The starting design is a 79-residue minibinder against a DUF4440 domain-containing protein from Caenorhabditis. It lays its second and third helices across a patch of the target's strands and loops.

Target sequence: MSLSNEQAESILAPLMKQYLEALNTSDWKAVENFYHVNAVMIEKGKSCMFGNQAIVDSFKGMGAEFGKYEVQISNSRYEGVGDFVNIHTDFSFVTEKQGVLSGKFVQIWQNEGGKYAILHDQFEL

Starting design: RSSRGLELAAKLPEMDFVEVQRALMRLLREAGMSDDDIVAAVDAAYKEGKRRGEEEGLSDLEVKELMLDAVEDAVDDFQ

Backbone model:
Amino acid sequence: MSLSNEQAESILAPLMKQYLEALNTSDWKAVENFYHVNAVMIEKGKSCMFGNQAIVDSFKGMGAEFGKYEVQISNSRYEGVGDFVNIHTDFSFVTEKQGVLSGKFVQIWQNEGGKYAILHDQFEL
Amino acid sequence: RSSRGLELAAKLPEMDFVEVQRALMRLLREAGMSDDDIVAAVDAAYKEGKRRGEEEGLSDLEVKELMLDAVEDAVDDFQ
């Protein structure tokens, strides 16, 4: 069943807020739990990480390059159909060591048994 | 320096560089700058401050003060 963009936003925006709070406070257990165990994270043209633990390890590894960092999003668009709700957004890494790095990401969140988890995450800088 | 600039200047010693950049972005946003211009201005302030810090042996606090000065200049130029 198709969702309106407003319905998709009402579902996913609160989850995005919680996910970003977990990421921005380095709550890696919470971050891991937002990702599906079989999730994929792609840095377009550069790398592909498979599995929620590998994805968390990648976020931890970014700390070596960035130092402390936060993720901010803007100009987000939401859509959904059936058990899937997606976000397309501009984002920035605000970093201790490299200033501000800006890009875009897409995430596909899947509802299984009443729980949404990120199944696909793709970004570019 | 504006009253908001003075308040931020007083807090710089206790803020890390991520917190400083976030606060500077807020100043530029309140002045009405677009998101793209805000990102560019804060990144430029950071990179110039770090460059001078390395050349002149500046402390982190001194670099944060330079960043605030640069952003306040950008606000003045925008307005």

Just before helix 2, binder D16 forms a salt bridge with target K68. Along that helix, V18 nestles among target K68, E70 and V94 to E96, while Q21 touches target V94 and hydrogen-bonds to the T95 backbone. R22 pairs with target E70, and M25 covers target V94 and V100. From helix 3, V39 touches target V100, D43 bonds to its backbone, and Y46 lies along the target loop from E96 to G99. All structures and effects on binding described here are computed, and none has been tested experimentally.

## Round 1: Positions 16, 17 and 43

Together, D16→Y, F17→R and D43→H are predicted to weaken binding greatly. The variant cannot be placed reliably on the target. Losing the acids that engage target K68 and V100 may matter, but no single mutation can be blamed.

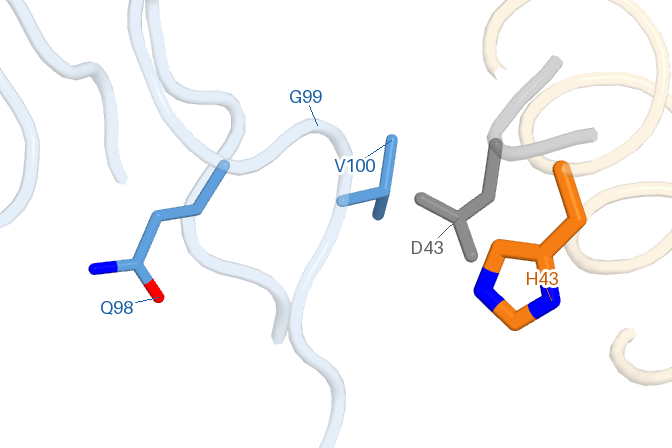
D43→H, overlaid on the starting pose, with the old side chain in gray, the new one in orange and target Q98, G99 and V100 in blue. Here and below, any dashes link polar atoms that lie close in one sampled model; the text goes by what most predictions agree on, which may be fewer bonds.

## Round 2: Position 17

F17→N is predicted to be very damaging. Asparagine meets target E96 more fully than phenylalanine does, yet binder V39 and D43 lose hold of target V100, and Y46 no longer rests against target K97. A change in helix 2 apparently disturbs how helix 3 sits.

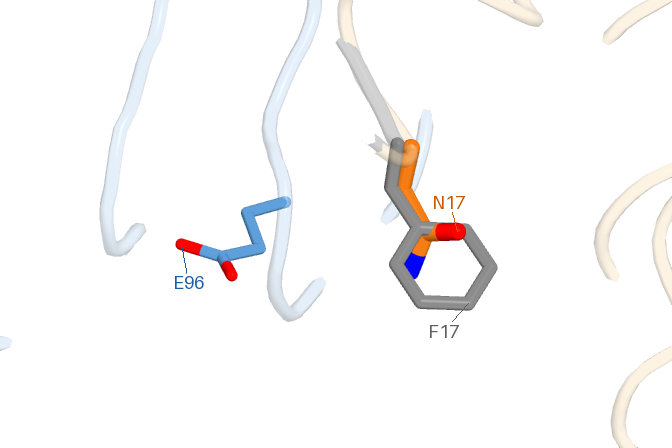
F17→N beside target E96.

## Round 3: Position 18

V18→Y is predicted to weaken binding sharply. Tyrosine reaches target Y69 but gives up V94 and T95, while binder M25, V39 and D43 all part from target V100. The ring may shift the binder off this hydrophobic patch.

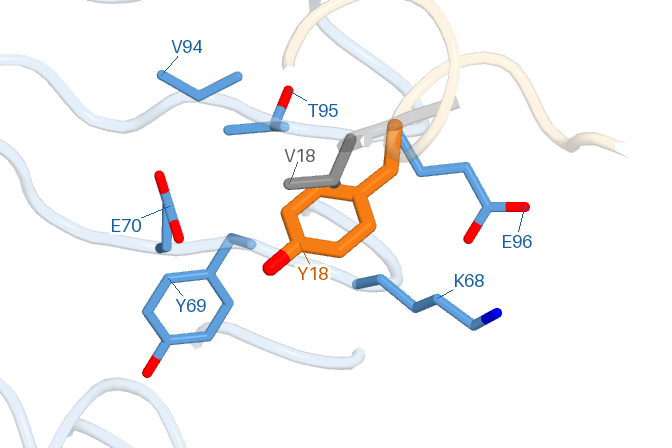
V18→Y among target K68 to E70 and V94 to E96.

## Round 4: Position 21

The prediction for Q21→F is much weaker binding, with no dependable pose. Phenylalanine's side chain cannot reproduce glutamine's hydrogen bond to the target T95 backbone, which is a plausible part of the cost.

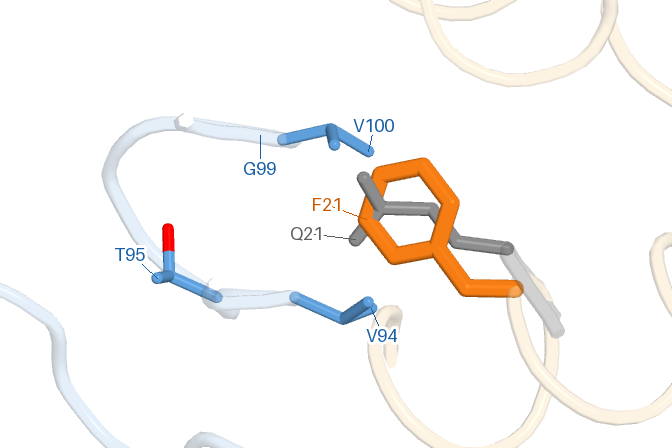
Q21→F near target V94, T95, G99 and V100.

## Round 5: Positions 16, 17 and 46

Combining D16→Y, F17→Y and Y46→R is predicted to be severely damaging. The binder's placement becomes uncertain. It loses both the acid paired with target K68 and the ring lying along target K97 to G99, though the effects cannot be separated here.

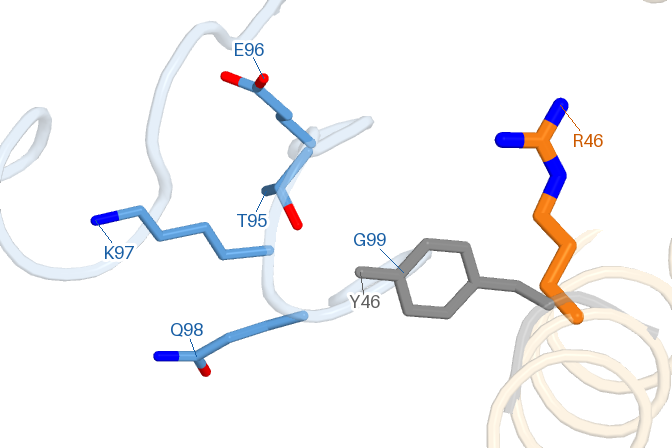
Y46→R, overlaid on the starting pose, beside target T95 to G99.

## Round 6: Position 16

D16→E is predicted to weaken binding substantially. Glutamate keeps the charge and adds just one methylene, yet no reliable pose emerges. Aspartate's shorter reach may suit the salt bridge to target K68, or its shape may suit the binder's loop.

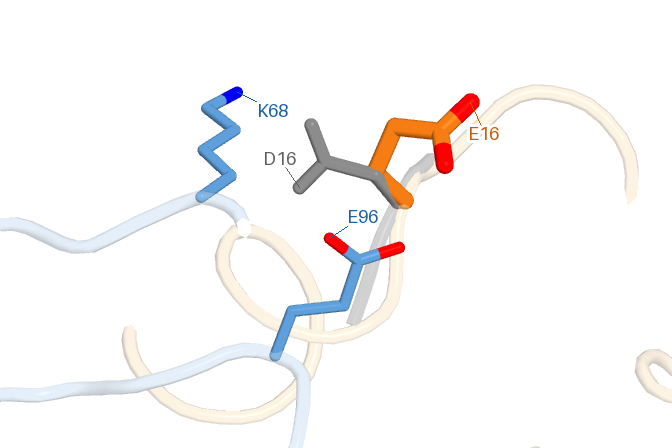
D16→E, overlaid on the starting pose, with target K68 and E96.

## Round 7: Position 21

With Q21→K, binding is predicted to weaken. Lysine keeps the contacts with target V94 and T95 and adds a hydrogen bond to the E96 backbone, while helix 3 gains contacts with target S74, V100 and S102. These gains do not explain the result: more contacts need not mean a better design.

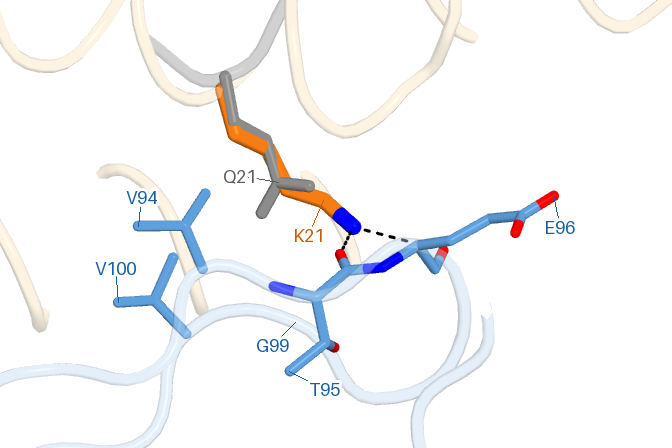
Q21→K near target V94 to E96, G99 and V100.

## Round 8: Position 46

Y46→V is predicted to be highly damaging, and leaves the pose unresolved. Tyrosine lies against target K97, Q98 and G99 and hydrogen-bonds to the backbone of E96 and K97. Valine has neither the reach nor the hydroxyl, so it probably cannot hold this loop.

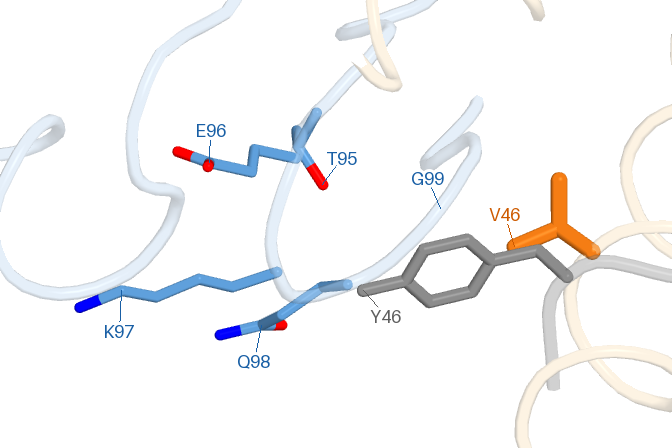
Y46→V beside target T95 to G99.

## Round 9: Positions 22, 25 and 39

R22→H, M25→Q and V39→Y are jointly predicted to weaken binding by a wide margin. No trustworthy pose shows why. The set replaces the charged partner of target E70, puts a polar amide over target V94 and V100, and adds bulk beside V100; any of these could contribute.

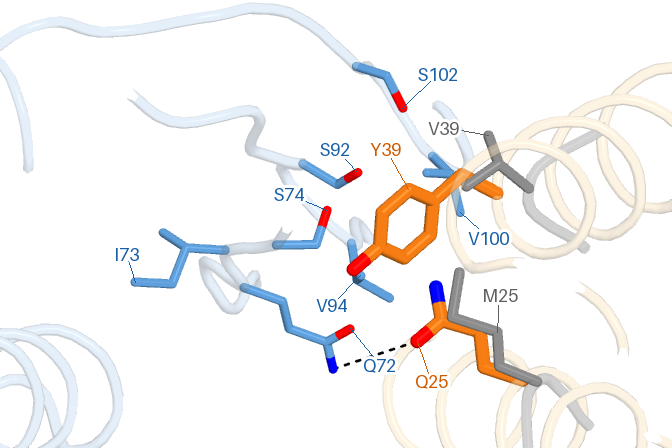
V39→Y and M25→Q with target residues including Q72, S74, V94, V100 and S102.

## Round 10: Positions 19, 21 and 43

Much weaker binding is predicted for E19→D, Q21→N and D43→I together, and the variant has no credible placement. E19 only grazes target K68, so the likelier causes are a shorter amide facing target T95 and the loss of the hydrogen bond to target V100. The working design is still the starting sequence.

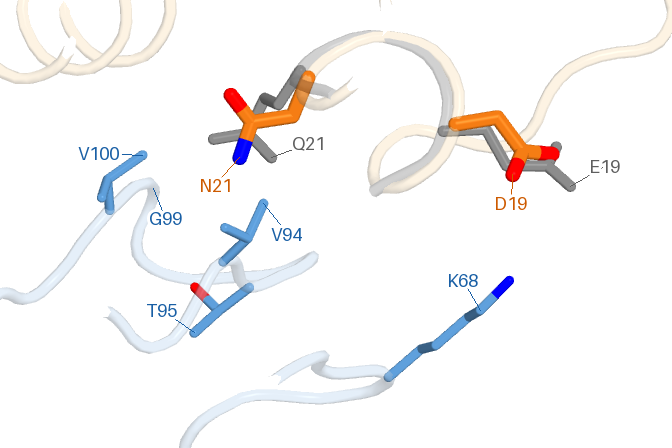
Q21→N and E19→D, overlaid on the starting pose, with target K68, V94, T95, G99 and V100.

## Round 11: Position 35

D35→Q is predicted to strengthen binding. On helix 3, aspartate hardly reaches target S74, whereas the longer, neutral glutamine rests against it. Better reach to this strand is a likely reason, though removing the charge may also help. Q35 enters the working design.

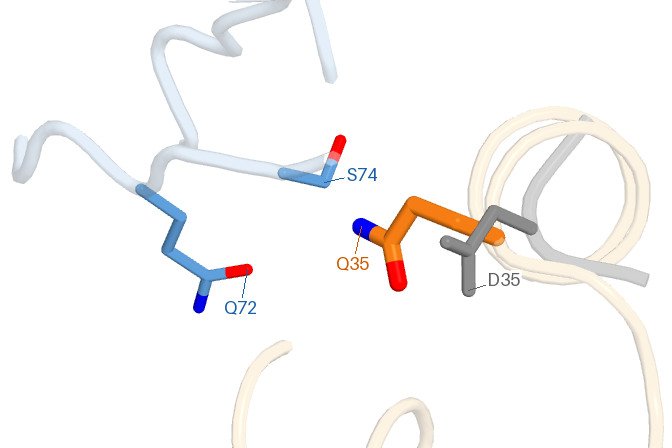
D35→Q beside target Q72 and S74.

## Round 12: Position 22

R22→K is predicted to be advantageous and is carried forward. Lysine preserves the salt bridge with target E70 and also lies against that residue, which binder V18 now leaves. Binder Q21 gains contact with target G99. With the charge unchanged, the benefit may come from local fit in this particular sequence.

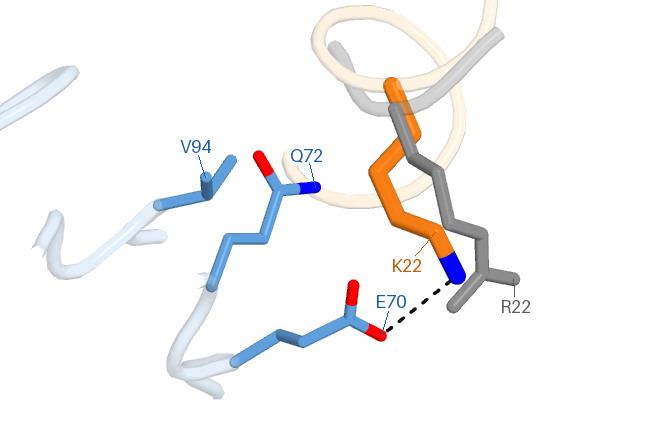
R22→K with target E70, Q72 and V94.

## Round 13: Position 18

V18→W is predicted to weaken binding markedly. Tryptophan adds contact with target Y69 and a hydrogen bond to the V94 backbone, and binder Q35 and D36 bond to target Q72 and N75. However, D16 loses its close fit with target K68 and approaches the like-charged E96, Q21 leaves target V94, and D43 loses its bond to target V100. Accommodating the indole seems to reseat the binder at a net cost.

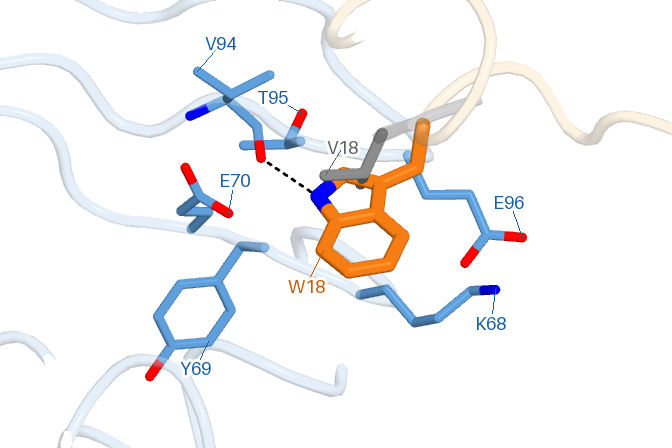
V18→W among target K68 to E70 and V94 to E96.

## Round 14: Positions 18, 38 and 43

The combination of V18→F, I38→V and D43→S is predicted to strengthen binding, and all three join the working design. Phenylalanine trades target T95 for Y69 and E70 while keeping K68, V94 and E96. Position 38 has no lasting target contact before or after, and serine only brushes target V100, giving up aspartate's hydrogen bond.

Much of the shift resembles round 13: Q35 and D36 bond to target Q72 and N75, D16 nears target E96, and Q21 leaves target V94. V39 also leaves target V100, and Y46 loses its bond to target E96. Perhaps phenylalanine fits this arrangement better than the other rings, or serine tolerates it better than aspartate. The credit belongs to the set.

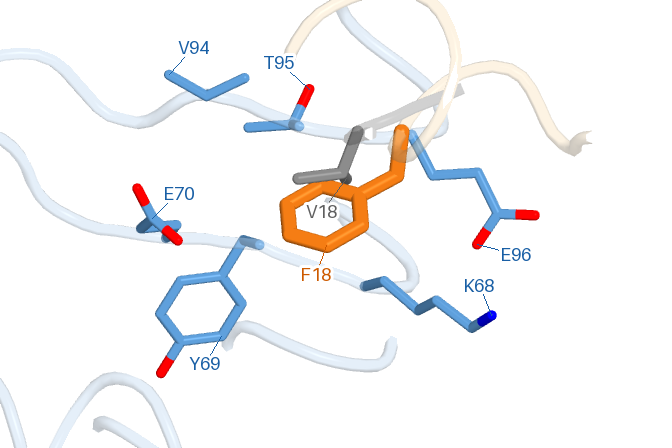
V18→F among target K68 to E70 and V94 to E96.

## Round 15: Position 21

Q21→A is predicted to be damaging. Alanine loses the hydrogen bond to target T95 and the contact with G99, and a salt bridge that the working design now makes between E19 and target K68 disappears. New contacts from F17 to target E96, and from V39 and V42 to target V100, apparently do not compensate.

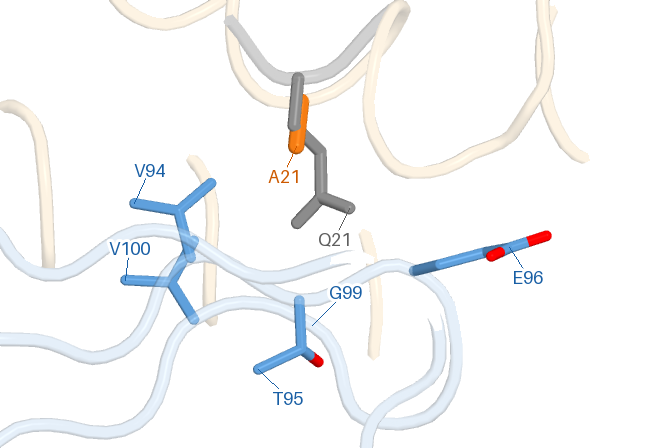
Q21→A near target V94 to E96, G99 and V100.

## Round 16: Position 16

Binding is predicted to weaken with D16→H. Histidine removes the like-charge pairing with target E96, which gains hydrogen bonds with binder F17, F18 and Y46. But neither position 16 nor E19 now forms a salt bridge with target K68, suggesting that this attraction outweighs the nearby repulsion.

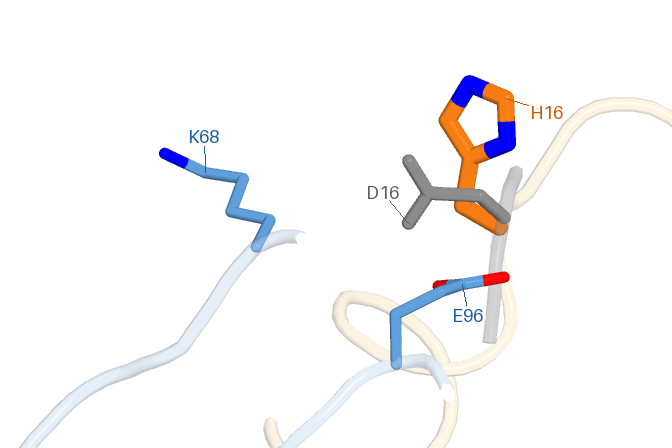
D16→H with target K68 and E96.

## Round 17: Position 22

K22→R is predicted to be tolerated, leaving binding about the same. Arginine now both rests against target E70 and pairs with its charge, as lysine does, and Y46 regains its bond to target E96. Lysine's advantage in round 12 thus seems to depend on the surrounding sequence. The working design keeps K22.

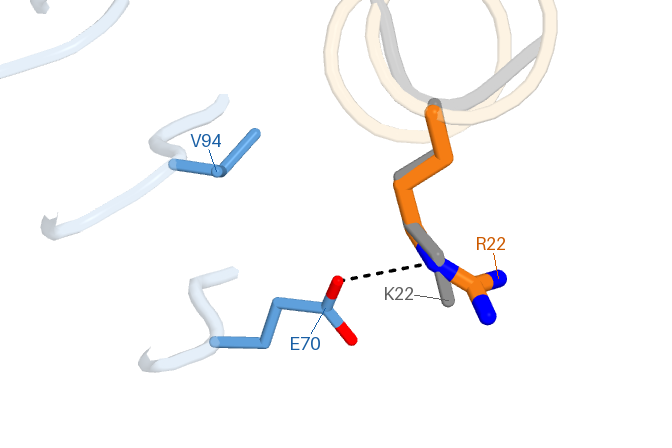
K22→R beside target E70 and V94.

## Round 18: Positions 17, 22 and 73

Together, the binder mutations F17→L, K22→R and D73→E are predicted to be roughly neutral. Leucine, like phenylalanine, only skims target E96, arginine maintains the bridge to target E70, and position 73 on helix 4 makes no stable target contact. Added contacts from S43 to target V100 and Y46 to target E96 bring no clear benefit, and the working design stands.

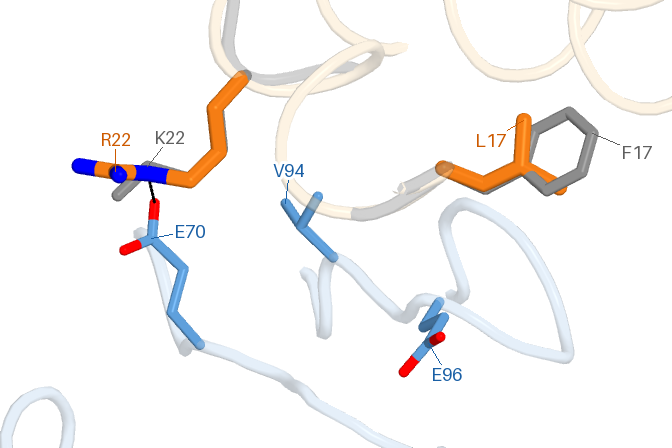
K22→R and F17→L with target E70, V94 and E96.

## Round 19: Position 18

F18→W is predicted to weaken binding. Tryptophan keeps phenylalanine's contacts, adds target T95 and bonds to the V94 backbone, but binder E19 loses its salt bridge to target K68. Tryptophan has now fared worse in two backgrounds, so it may be too bulky to fit without disturbing its neighbors.

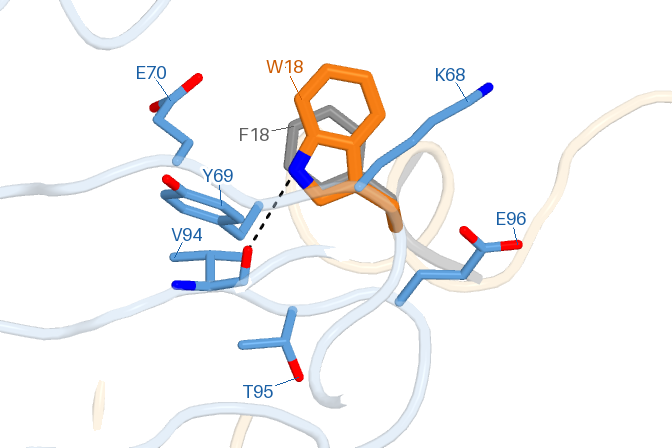
F18→W among target K68 to E70 and V94 to E96.

## The resulting design

The best design overall is the working design from round 14, carrying V18→F, R22→K, D35→Q, I38→V and D43→S. It is predicted to bind far more strongly than the start, and its interface is modeled with confidence.

Final design: RSSRGLELAAKLPEMDFFEVQKALMRLLREAGMSQDDVVAAVSAAYKEGKRRGEEEGLSDLEVKELMLDAVEDAVDDFQ

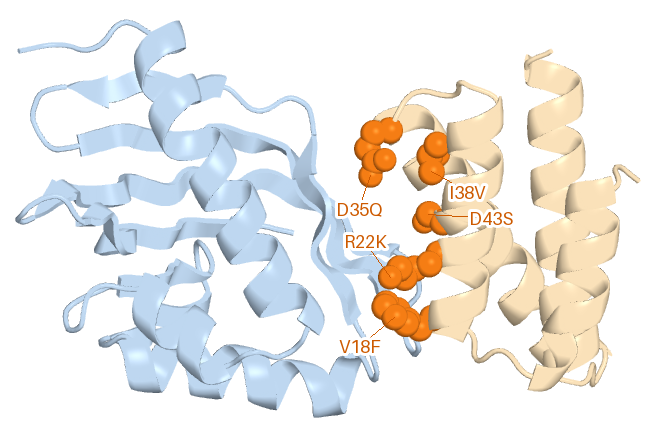
The final complex, with the target in pale blue, the binder in pale orange and the side chains that differ from the start as orange spheres.

The predictions favor a binder that covers the target's V94 and V100 with nonpolar side chains and matches the charges beside them. On helix 2, that means methionine at 25 and phenylalanine at 18, the latter tested only alongside V38 and S43. Target K68 calls for aspartate at binder position 16, supported by E19, and target E70 for a positive residue at 22, where lysine and arginine serve about equally in the final sequence.

The target backbone from T95 to G99 is best met by glutamine at binder position 21 and tyrosine at 46, which combine reach with hydrogen bonding. Across the site, the favored glutamine at 35 meets target Q72 and S74, while binder D36 bonds to target N75 despite lying near the like-charged target D90.

The predictions argue against tyrosine or tryptophan at 18, asparagine at 17, valine at 46, and every replacement tried for D16 or Q21, even the conservative D16→E. They also favor judging a mutation by the whole interface, since a contact gained at one position can come with losses on the neighboring helix.